User: The target is the outer-membrane lipoprotein carrier protein from Gammaproteobacteria.

Target sequence: MKLFVTLLFIPNLVWADGVRAVEAFFAELETLQGGFQQQVRDGSGQMIEESFGTIQIQRPGKFHWQTSQPFVQVVVGDGDRIWIYDPDLEQVTVRRQDGALGNTPATLLTHEGALQQQFSLQPLDRAGHLSWVELTPKQGEGGFEQLLVAMDGEQLRIIQVEDSLGQRTRIELLDLMTNISLPDERFQFTPADGVDVVGDL

Starting binder: GLKELLEELFDYIMAGNLIMMKKVYDIMKEEYYEEIKERAKISPELKKFLEKWEKAEGTHKILAFDRAARILEREQ

Predicted structure:
Amino acid sequence: MKLFVTLLFIPNLVWADGVRAVEAFFAELETLQGGFQQQVRDGSGQMIEESFGTIQIQRPGKFHWQTSQPFVQVVVGDGDRIWIYDPDLEQVTVRRQDGALGNTPATLLTHEGALQQQFSLQPLDRAGHLSWVELTPKQGEGGFEQLLVAMDGEQLRIIQVEDSLGQRTRIELLDLMTNISLPDERFQFTPADGVDVVGDL
Amino acid sequence: GLKELLEELFDYIMAGNLIMMKKVYDIMKEEYYEEIKERAKISPELKKFLEKWEKAEGTHKILAFDRAARILEREQ
């Protein structure tokens, strides 16, 4: 009788909970703040960019993504528009923020509604302590071939996107805090006088 | 033409598609770098961003060239 109870706690069963962890994380997410490390690789696996910075999210649809290295760039989603500010180049690039599935990890994090309404979630069998889950769009929409997330228990650690041209973007989230109060002005952007504005105001 | 290349590059910048950004940048550079250089002799604004381009690396280099090329297009 004692031996049968011990067999019910085989560690392999923990990996089957990754899909639930992803679903719970995104269902409960209201705000998020942390650091990031981003690596972009081409189809041969060569790293073509590495960047570091901070991220803040406020659902629905608002984000602040600031790169500090290798150069400063600030990307703000205010719920209506996405603003890309390049201070060294004295330029702002802007586009309307519509409701289509995003091509970036920030738009995934700001997505409204239950994740499983727009994605099929499948666990991936990988070694290590992280639980990997693949997200596949149900409607065939999207600018990406593969979308993966990795969970450390109930905490999101990695988002990875591969597009149809083989660009792979891997983002590791650092020191993540969720569901804290964030100031509204973090998600607002106004171009300063003298900055060139390109795109759809 | 230059306007069409700038529009393509804008779309890839907004999508974060570094591979396609590089491809459009290489075409723009091949076709317009000499004209940008010549115009920089009489355009201080264009010269400023061409000099930033010369010193930049990676994605920042593509963005600096885009900035300079947009000045060329506007001044034509």
């Amino acid at each position: 009788m004692k031996l049968f109870v011990t067999l019910l706690f085989i560690p392999n069963l923990v990996w089957a909970d990754g899909v639930r962890a992803v679903e719970a994380f995104f269902a409960e997410l209201e705000t998020l703040q942390g650091g990031f490390q981003q690596q972009v690789r081409d189809g041969s696996g060569q790293m073509i960019e590495e960047s570091f910075g901070t991220i803040q999210i406020q659902r629905p649809g608002k984000f602040h993504w600031q790169t500090s290295q290798p150069f400063v760039q600030v990307v703000v989603g205010d719920g209506d528009r996405i603003w890309i500010y390049d201070p060294d180049l004295e330029q702002v690039t802007v586009r309307r923020q519509d409701g289509a599935l995003g091509n970036t990890p920030a738009t995934l994090l700001t997505h409204e509604g239950a994740l499983q309404q727009q994605f099929s979630l499948q666990p991936l069998d990988r070694a290590g302590h992280l639980s990997w889950v693949e997200l596949t769009p149900k409607q065939g929409e999207g600018g990406f071939e593969q979308l993966l997330v990795a969970m450390d228990g109930e905490q999101l650690r990695i988002i990875q996107v591969e597009d149809s041209l083989g660009q792979r973007t891997r983002i590791e989230l650092l020191d993540l805090m969720t569901n804290i109060s964030l100031p509204d002005e973090r998600f607002q952007f106004t171009p300063a006088d003298g900055v060139d504005v390109v795109g759809d105001l | 033409g230059l306007k069409e290349l700038l529009e393509e590059l804008f779309d890839y910048i907004m999508a974060g598609n570094l591979i396609m950004m590089k491809k459009v940048y290489d075409i723009m550079k091949e076709e317009y770098y000499e004209e940008i250089k010549e115009r920089a002799k009489i355009s201080p604004e264009l010269k400023k961003f061409l000099e930033k381009w010369e010193k930049a690396e990676g994605t920042h280099k593509i963005l600096a060239f885009d900035r300079a090329a947009r000045i060329l297009e506007r001044e034509q």

Advisor: Every structure and outcome here is a computed prediction, with no binding measurements behind it.

User: What does R67K do to the binder?

Advisor: This mutant is predicted to bind much more weakly. On helix 4, arginine forms a salt bridge with target D196 and a hydrogen bond to the backbone of target L89. The shorter lysine keeps the charge but loses both links, which probably explains the drop, and lies against target Q91, T93 and V198.

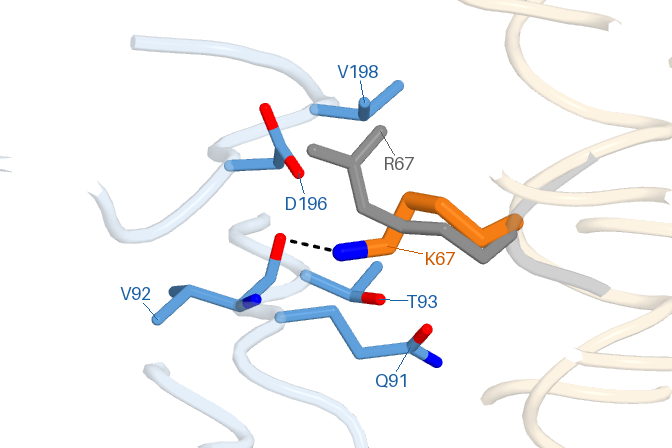
R67K, with the old binder overlaid on the new pose: old side chain gray, new one orange, and target Q91, T93, D196 and V198 blue. These views use one predicted model apiece and draw its polar contacts as dashes; the text counts only contacts that most of the models share.

User: And A64V, on the same helix?

Advisor: Weaker binding is predicted. Alanine only grazes target L89, whereas valine rests against it, and binder H60 loses its own contact with that leucine. The branched side chain may be crowding out a useful neighbor.

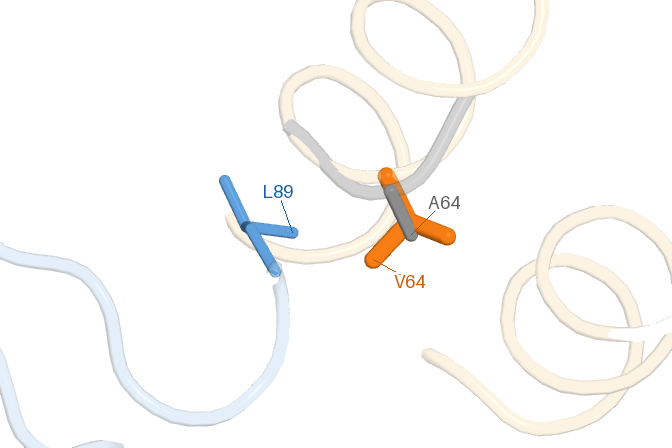
A64V beside target L89.

User: How does K52R fare?

Advisor: It is expected to bind far more weakly. The helix 3 lysine pairs with target D88, while arginine turns to target E90 and the L89 backbone. Binder F10 and M14 also lose touch with target G199 and T93, respectively, so the new links may come at the expense of packing elsewhere.

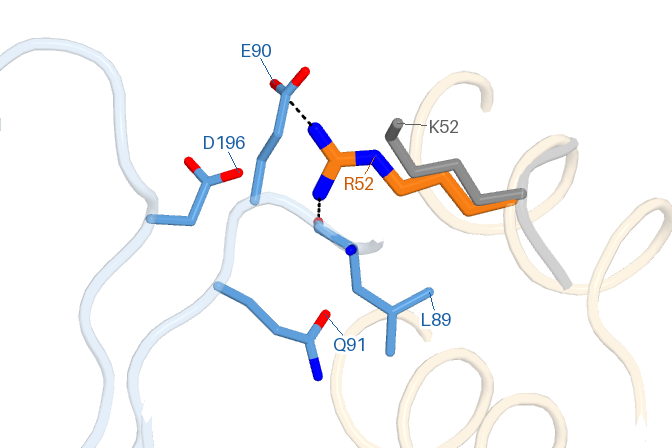
K52R near target L89, E90, Q91 and D196, with the old binder overlaid on the new pose.

User: What about K52H?

Advisor: Predicted binding is about the same, so the starting design remains the baseline. Histidine gives up the salt bridge to target D88 and leans on target L89. Losing that bridge therefore seems insufficient to explain the arginine result.

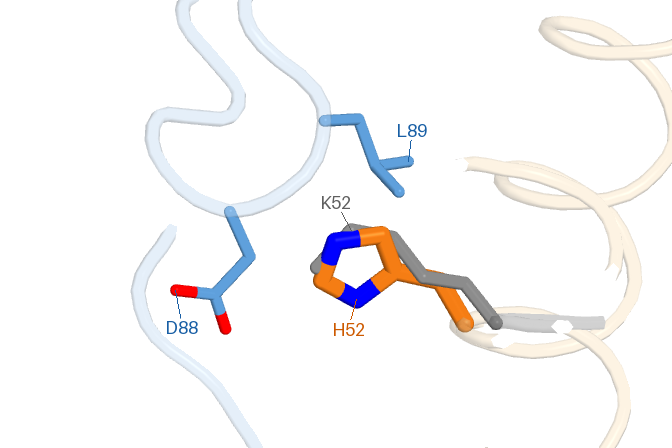
K52H beside target D88 and L89.

User: What happens with D11E?

Advisor: The mutant is predicted to bind more tightly and becomes the baseline. Either acid on helix 1 forms a salt bridge with target R95, but glutamate's extra length may let the binder settle more comfortably. Binder R67 gains a hydrogen bond to the target's E90 backbone, although binder F10 leaves target R95.

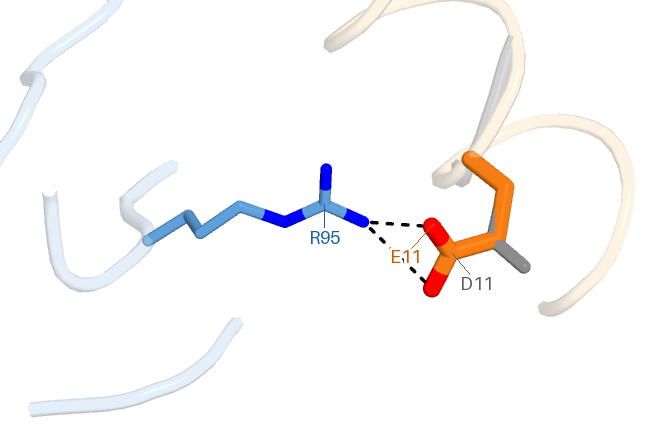
D11E beside target R95.

User: With E11 in place, what does F49Y do?

Advisor: It weakens predicted binding. The helix 3 phenylalanine lies against target L89 and E90, and tyrosine adds hydrogen bonds there. However, binder D66 loses its hydrogen bond to target Q91, and binder R67 its bond to the target's E90 backbone. The hydroxyl may be competing with helix 4 for this polar patch.

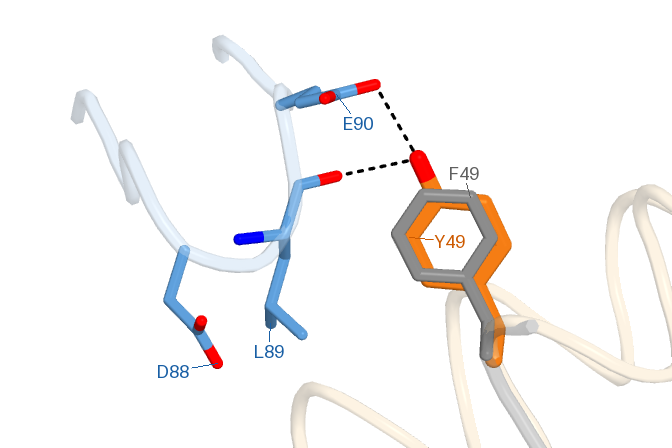
F49Y near target D88, L89 and E90.

User: And R67K on this baseline?

Advisor: Binding is predicted to be much weaker. Arginine's hydrogen bonds to the target backbone at L89 and E90 give way to a lysine salt bridge with target D86 and a hydrogen bond to target T93. The binder shifts, taking its F10 off target V198 and G199, and the new partners apparently do not compensate.

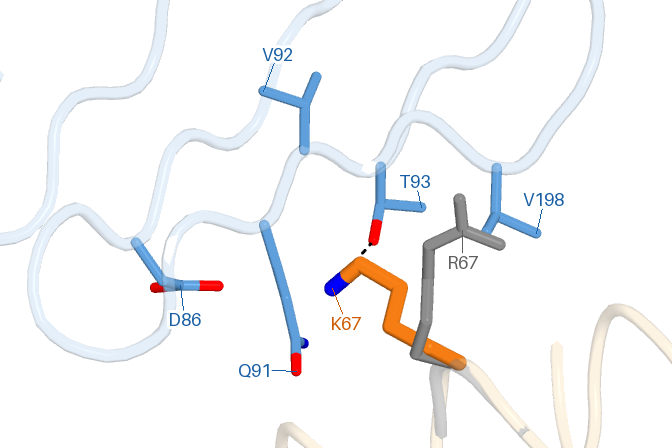
R67K near target D86, Q91, T93 and V198, with the old binder overlaid on the new pose.

User: What comes of R74L?

Advisor: This mutant is modelled as binding far more weakly. Near the end of helix 4, arginine only brushes target D196, and leucine finds no lasting partner. Binder M14 loses target I82, and binder R67 loses the target's E90 backbone. Positive charge near the target's aspartate may help, but so faint a contact hardly explains the size of the drop.

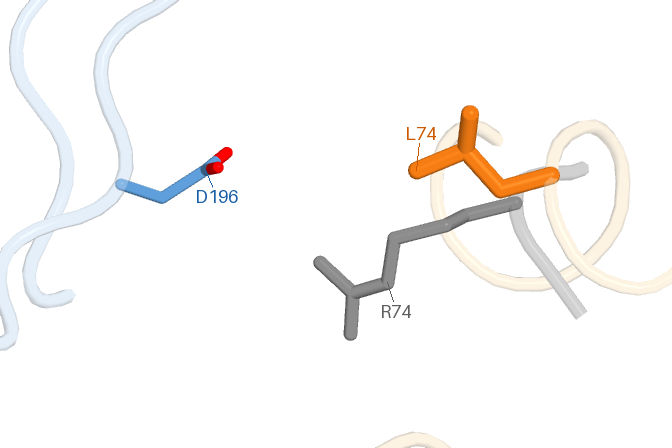
R74L with target D196.

User: How about M14F?

Advisor: Tighter binding is predicted, making D11E/M14F the baseline. On helix 1, methionine covers the target's strand residues I82, I84, T93 and R95. Phenylalanine keeps these and reaches target V94, suggesting that a flat, rigid ring fits this partly hydrophobic surface better. Binder N17 also gains a hydrogen bond to target D163, while binder H60 loses its bond to target D88.

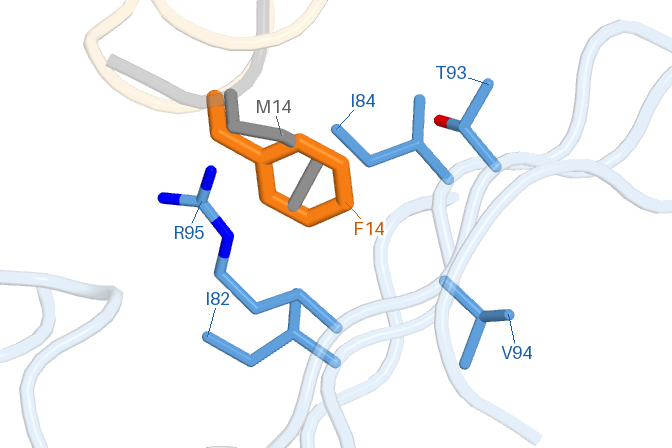
M14F with target I82, I84, T93, V94 and R95.

User: What does F49Y do alongside F14?

Advisor: It leaves predicted binding essentially unchanged and is not kept. Here binder F49 has no stable target contact, while tyrosine hydrogen-bonds to target D196. Binder K52 gains a salt bridge to target E90, and binder H60 loses contact with target D88, so gains and losses may cancel.

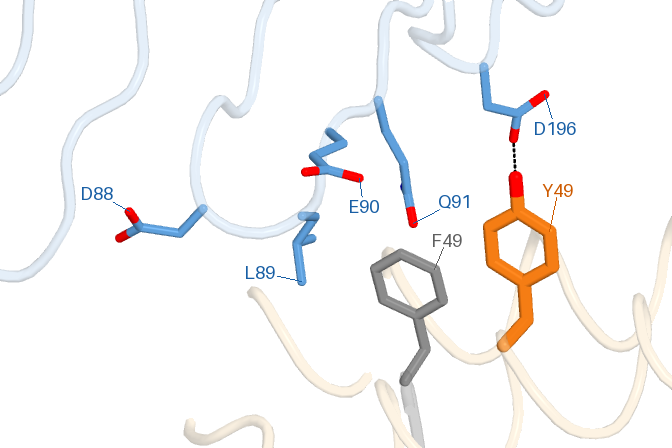
F49Y near target L89, E90, Q91 and D196.

User: And F14W?

Advisor: The tryptophan mutant is predicted to bind much more weakly. Of the target residues that phenylalanine covers, only I82 stays in contact. The larger ring system is probably too bulky to lie where methionine and phenylalanine both fit.

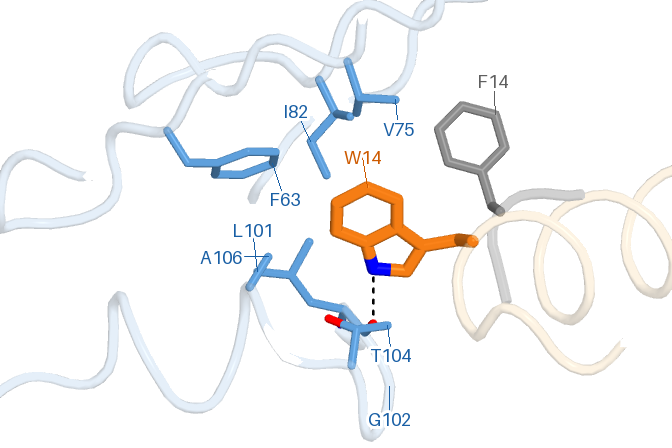
F14W among target F63, V75, I82 and L101.

User: What is the effect of L18F?

Advisor: Expected binding stays about level, and the baseline keeps leucine. Both helix 2 residues touch target V40 and E49 and make a backbone hydrogen bond to target Q167. The ring adds packing against that glutamine, perhaps offset by the lost bond between binder N17 and target D163.

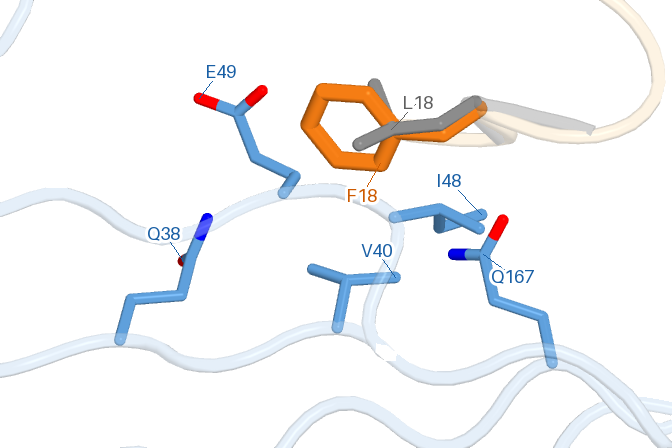
L18F near target V40, I48, E49 and Q167.

User: What does R67K do on the D11E/M14F baseline?

Advisor: Here it is predicted to bind more tightly, and it joins the baseline. Arginine in this setting touches target Q91 and pairs with target D196. Lysine retains both and adds hydrogen bonds to the target backbone at L89 and E90. Only M14F separates this mutant from the previous R67K mutant, so binder F14 may support a pose that suits the shorter side chain.

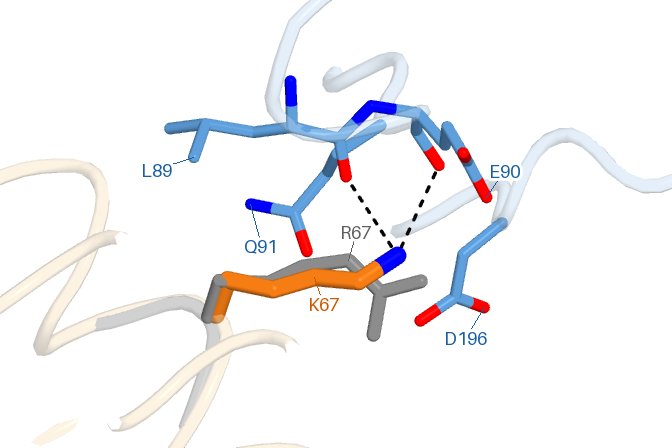
R67K with target L89, E90, Q91 and D196.

User: How does H60F turn out?

Advisor: The prediction is much weaker binding, with no reliable placement of the mutant, so its contacts are unknown. The helix 4 histidine nestles against target F71, D88 and L89 and hydrogen-bonds to target D86. Phenylalanine cannot make that bond and plausibly suits the acidic surroundings poorly.

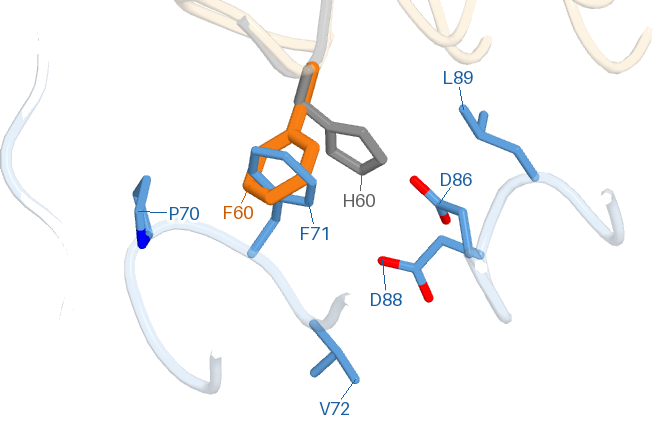
H60F overlaid on the earlier design's pose, near target F71, D86, D88 and L89.

User: And I19V?

Advisor: It is predicted to bind about as tightly and is not carried forward. On helix 2, valine preserves isoleucine's contacts with target D42 and Q167, including the backbone hydrogen bond to the latter, so the extra carbon seems dispensable. Binder E45 comes near the like-charged target D196, without an evident net cost.

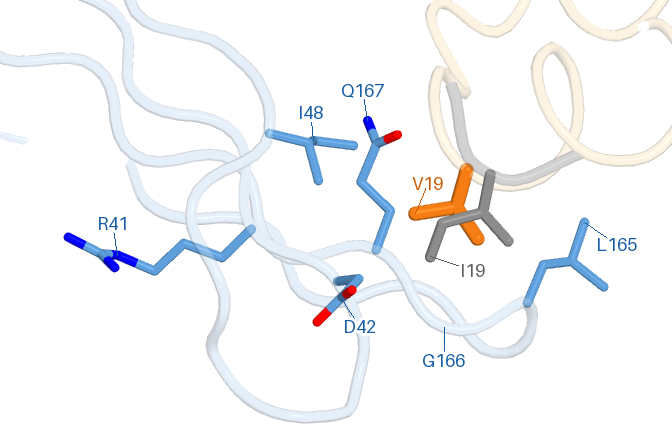
I19V near target D42, L165 and Q167.

User: What about K67L?

Advisor: Predicted binding becomes far weaker. Leucine touches target Q91 and V198 but cannot replace lysine's salt bridge or its hydrogen bonds to the target backbone, which probably help position helix 4. The binder moves: its F10 leaves target V198 and G199 for I82 and I84, and its F14 loses target I84.

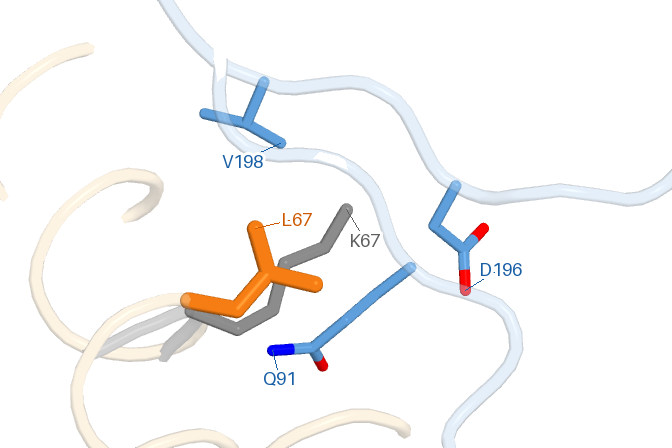
K67L near target Q91, D196 and V198, with the old binder overlaid on the new pose.

User: What does T59H do?

Advisor: This mutant is expected to bind much more weakly. On helix 4, histidine keeps threonine's contact with target F71 but loses the hydrogen bond to target E49, perhaps because its ring cannot adopt the same geometry. The pose shifts, and binder F10 and F14 rearrange as they do with K67L.

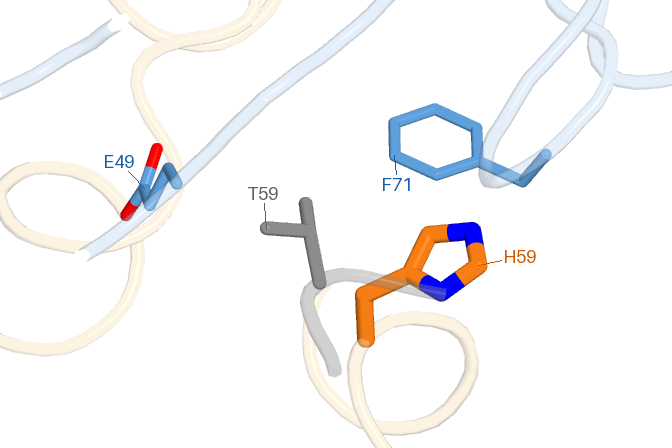
T59H beside target E49 and F71.

User: Which design is best overall?

Advisor: D11E/M14F/R67K, which is predicted to bind much more tightly than the start and has a confidently modelled interface.

Final binder: GLKELLEELFEYIFAGNLIMMKKVYDIMKEEYYEEIKERAKISPELKKFLEKWEKAEGTHKILAFDKAARILEREQ

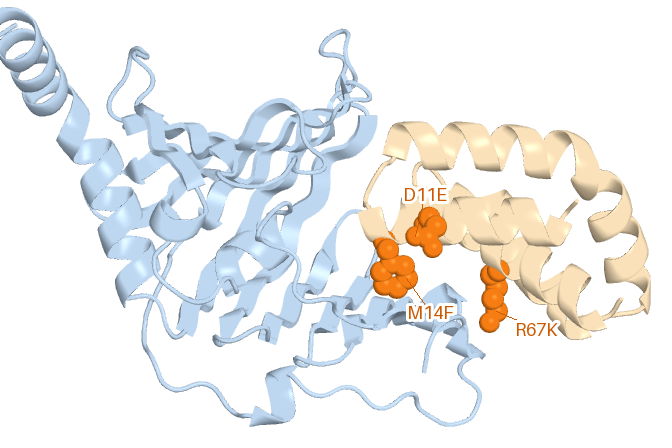
The final complex, with the target pale blue, the binder pale orange and the D11E/M14F/R67K side chains as orange spheres.

User: What does this target want from a binder?

Advisor: On helix 1, the predictions favor glutamate at 11 facing target R95 and phenylalanine at 14 over the target's strands around I82 and T93. Binder G16, L18 and I19 hold target Q167 through backbone hydrogen bonds, and positions 18 and 19 tolerate the hydrophobic swaps tried.

On helix 4, they favor threonine at 59 for target E49, histidine at 60 for target D86, a small residue at 64, and positive charges at 67 and 74 near target D196. Lysine beats arginine at 67 only once binder F14 is present.

They disfavor tryptophan at 14, arginine at 52, extra bulk at 59 or 64, and hydrophobic replacements at 60, 67 or 74. Tyrosine at 49 brings no predicted gain despite its hydrogen bonds, so each added contact needs weighing against those it displaces.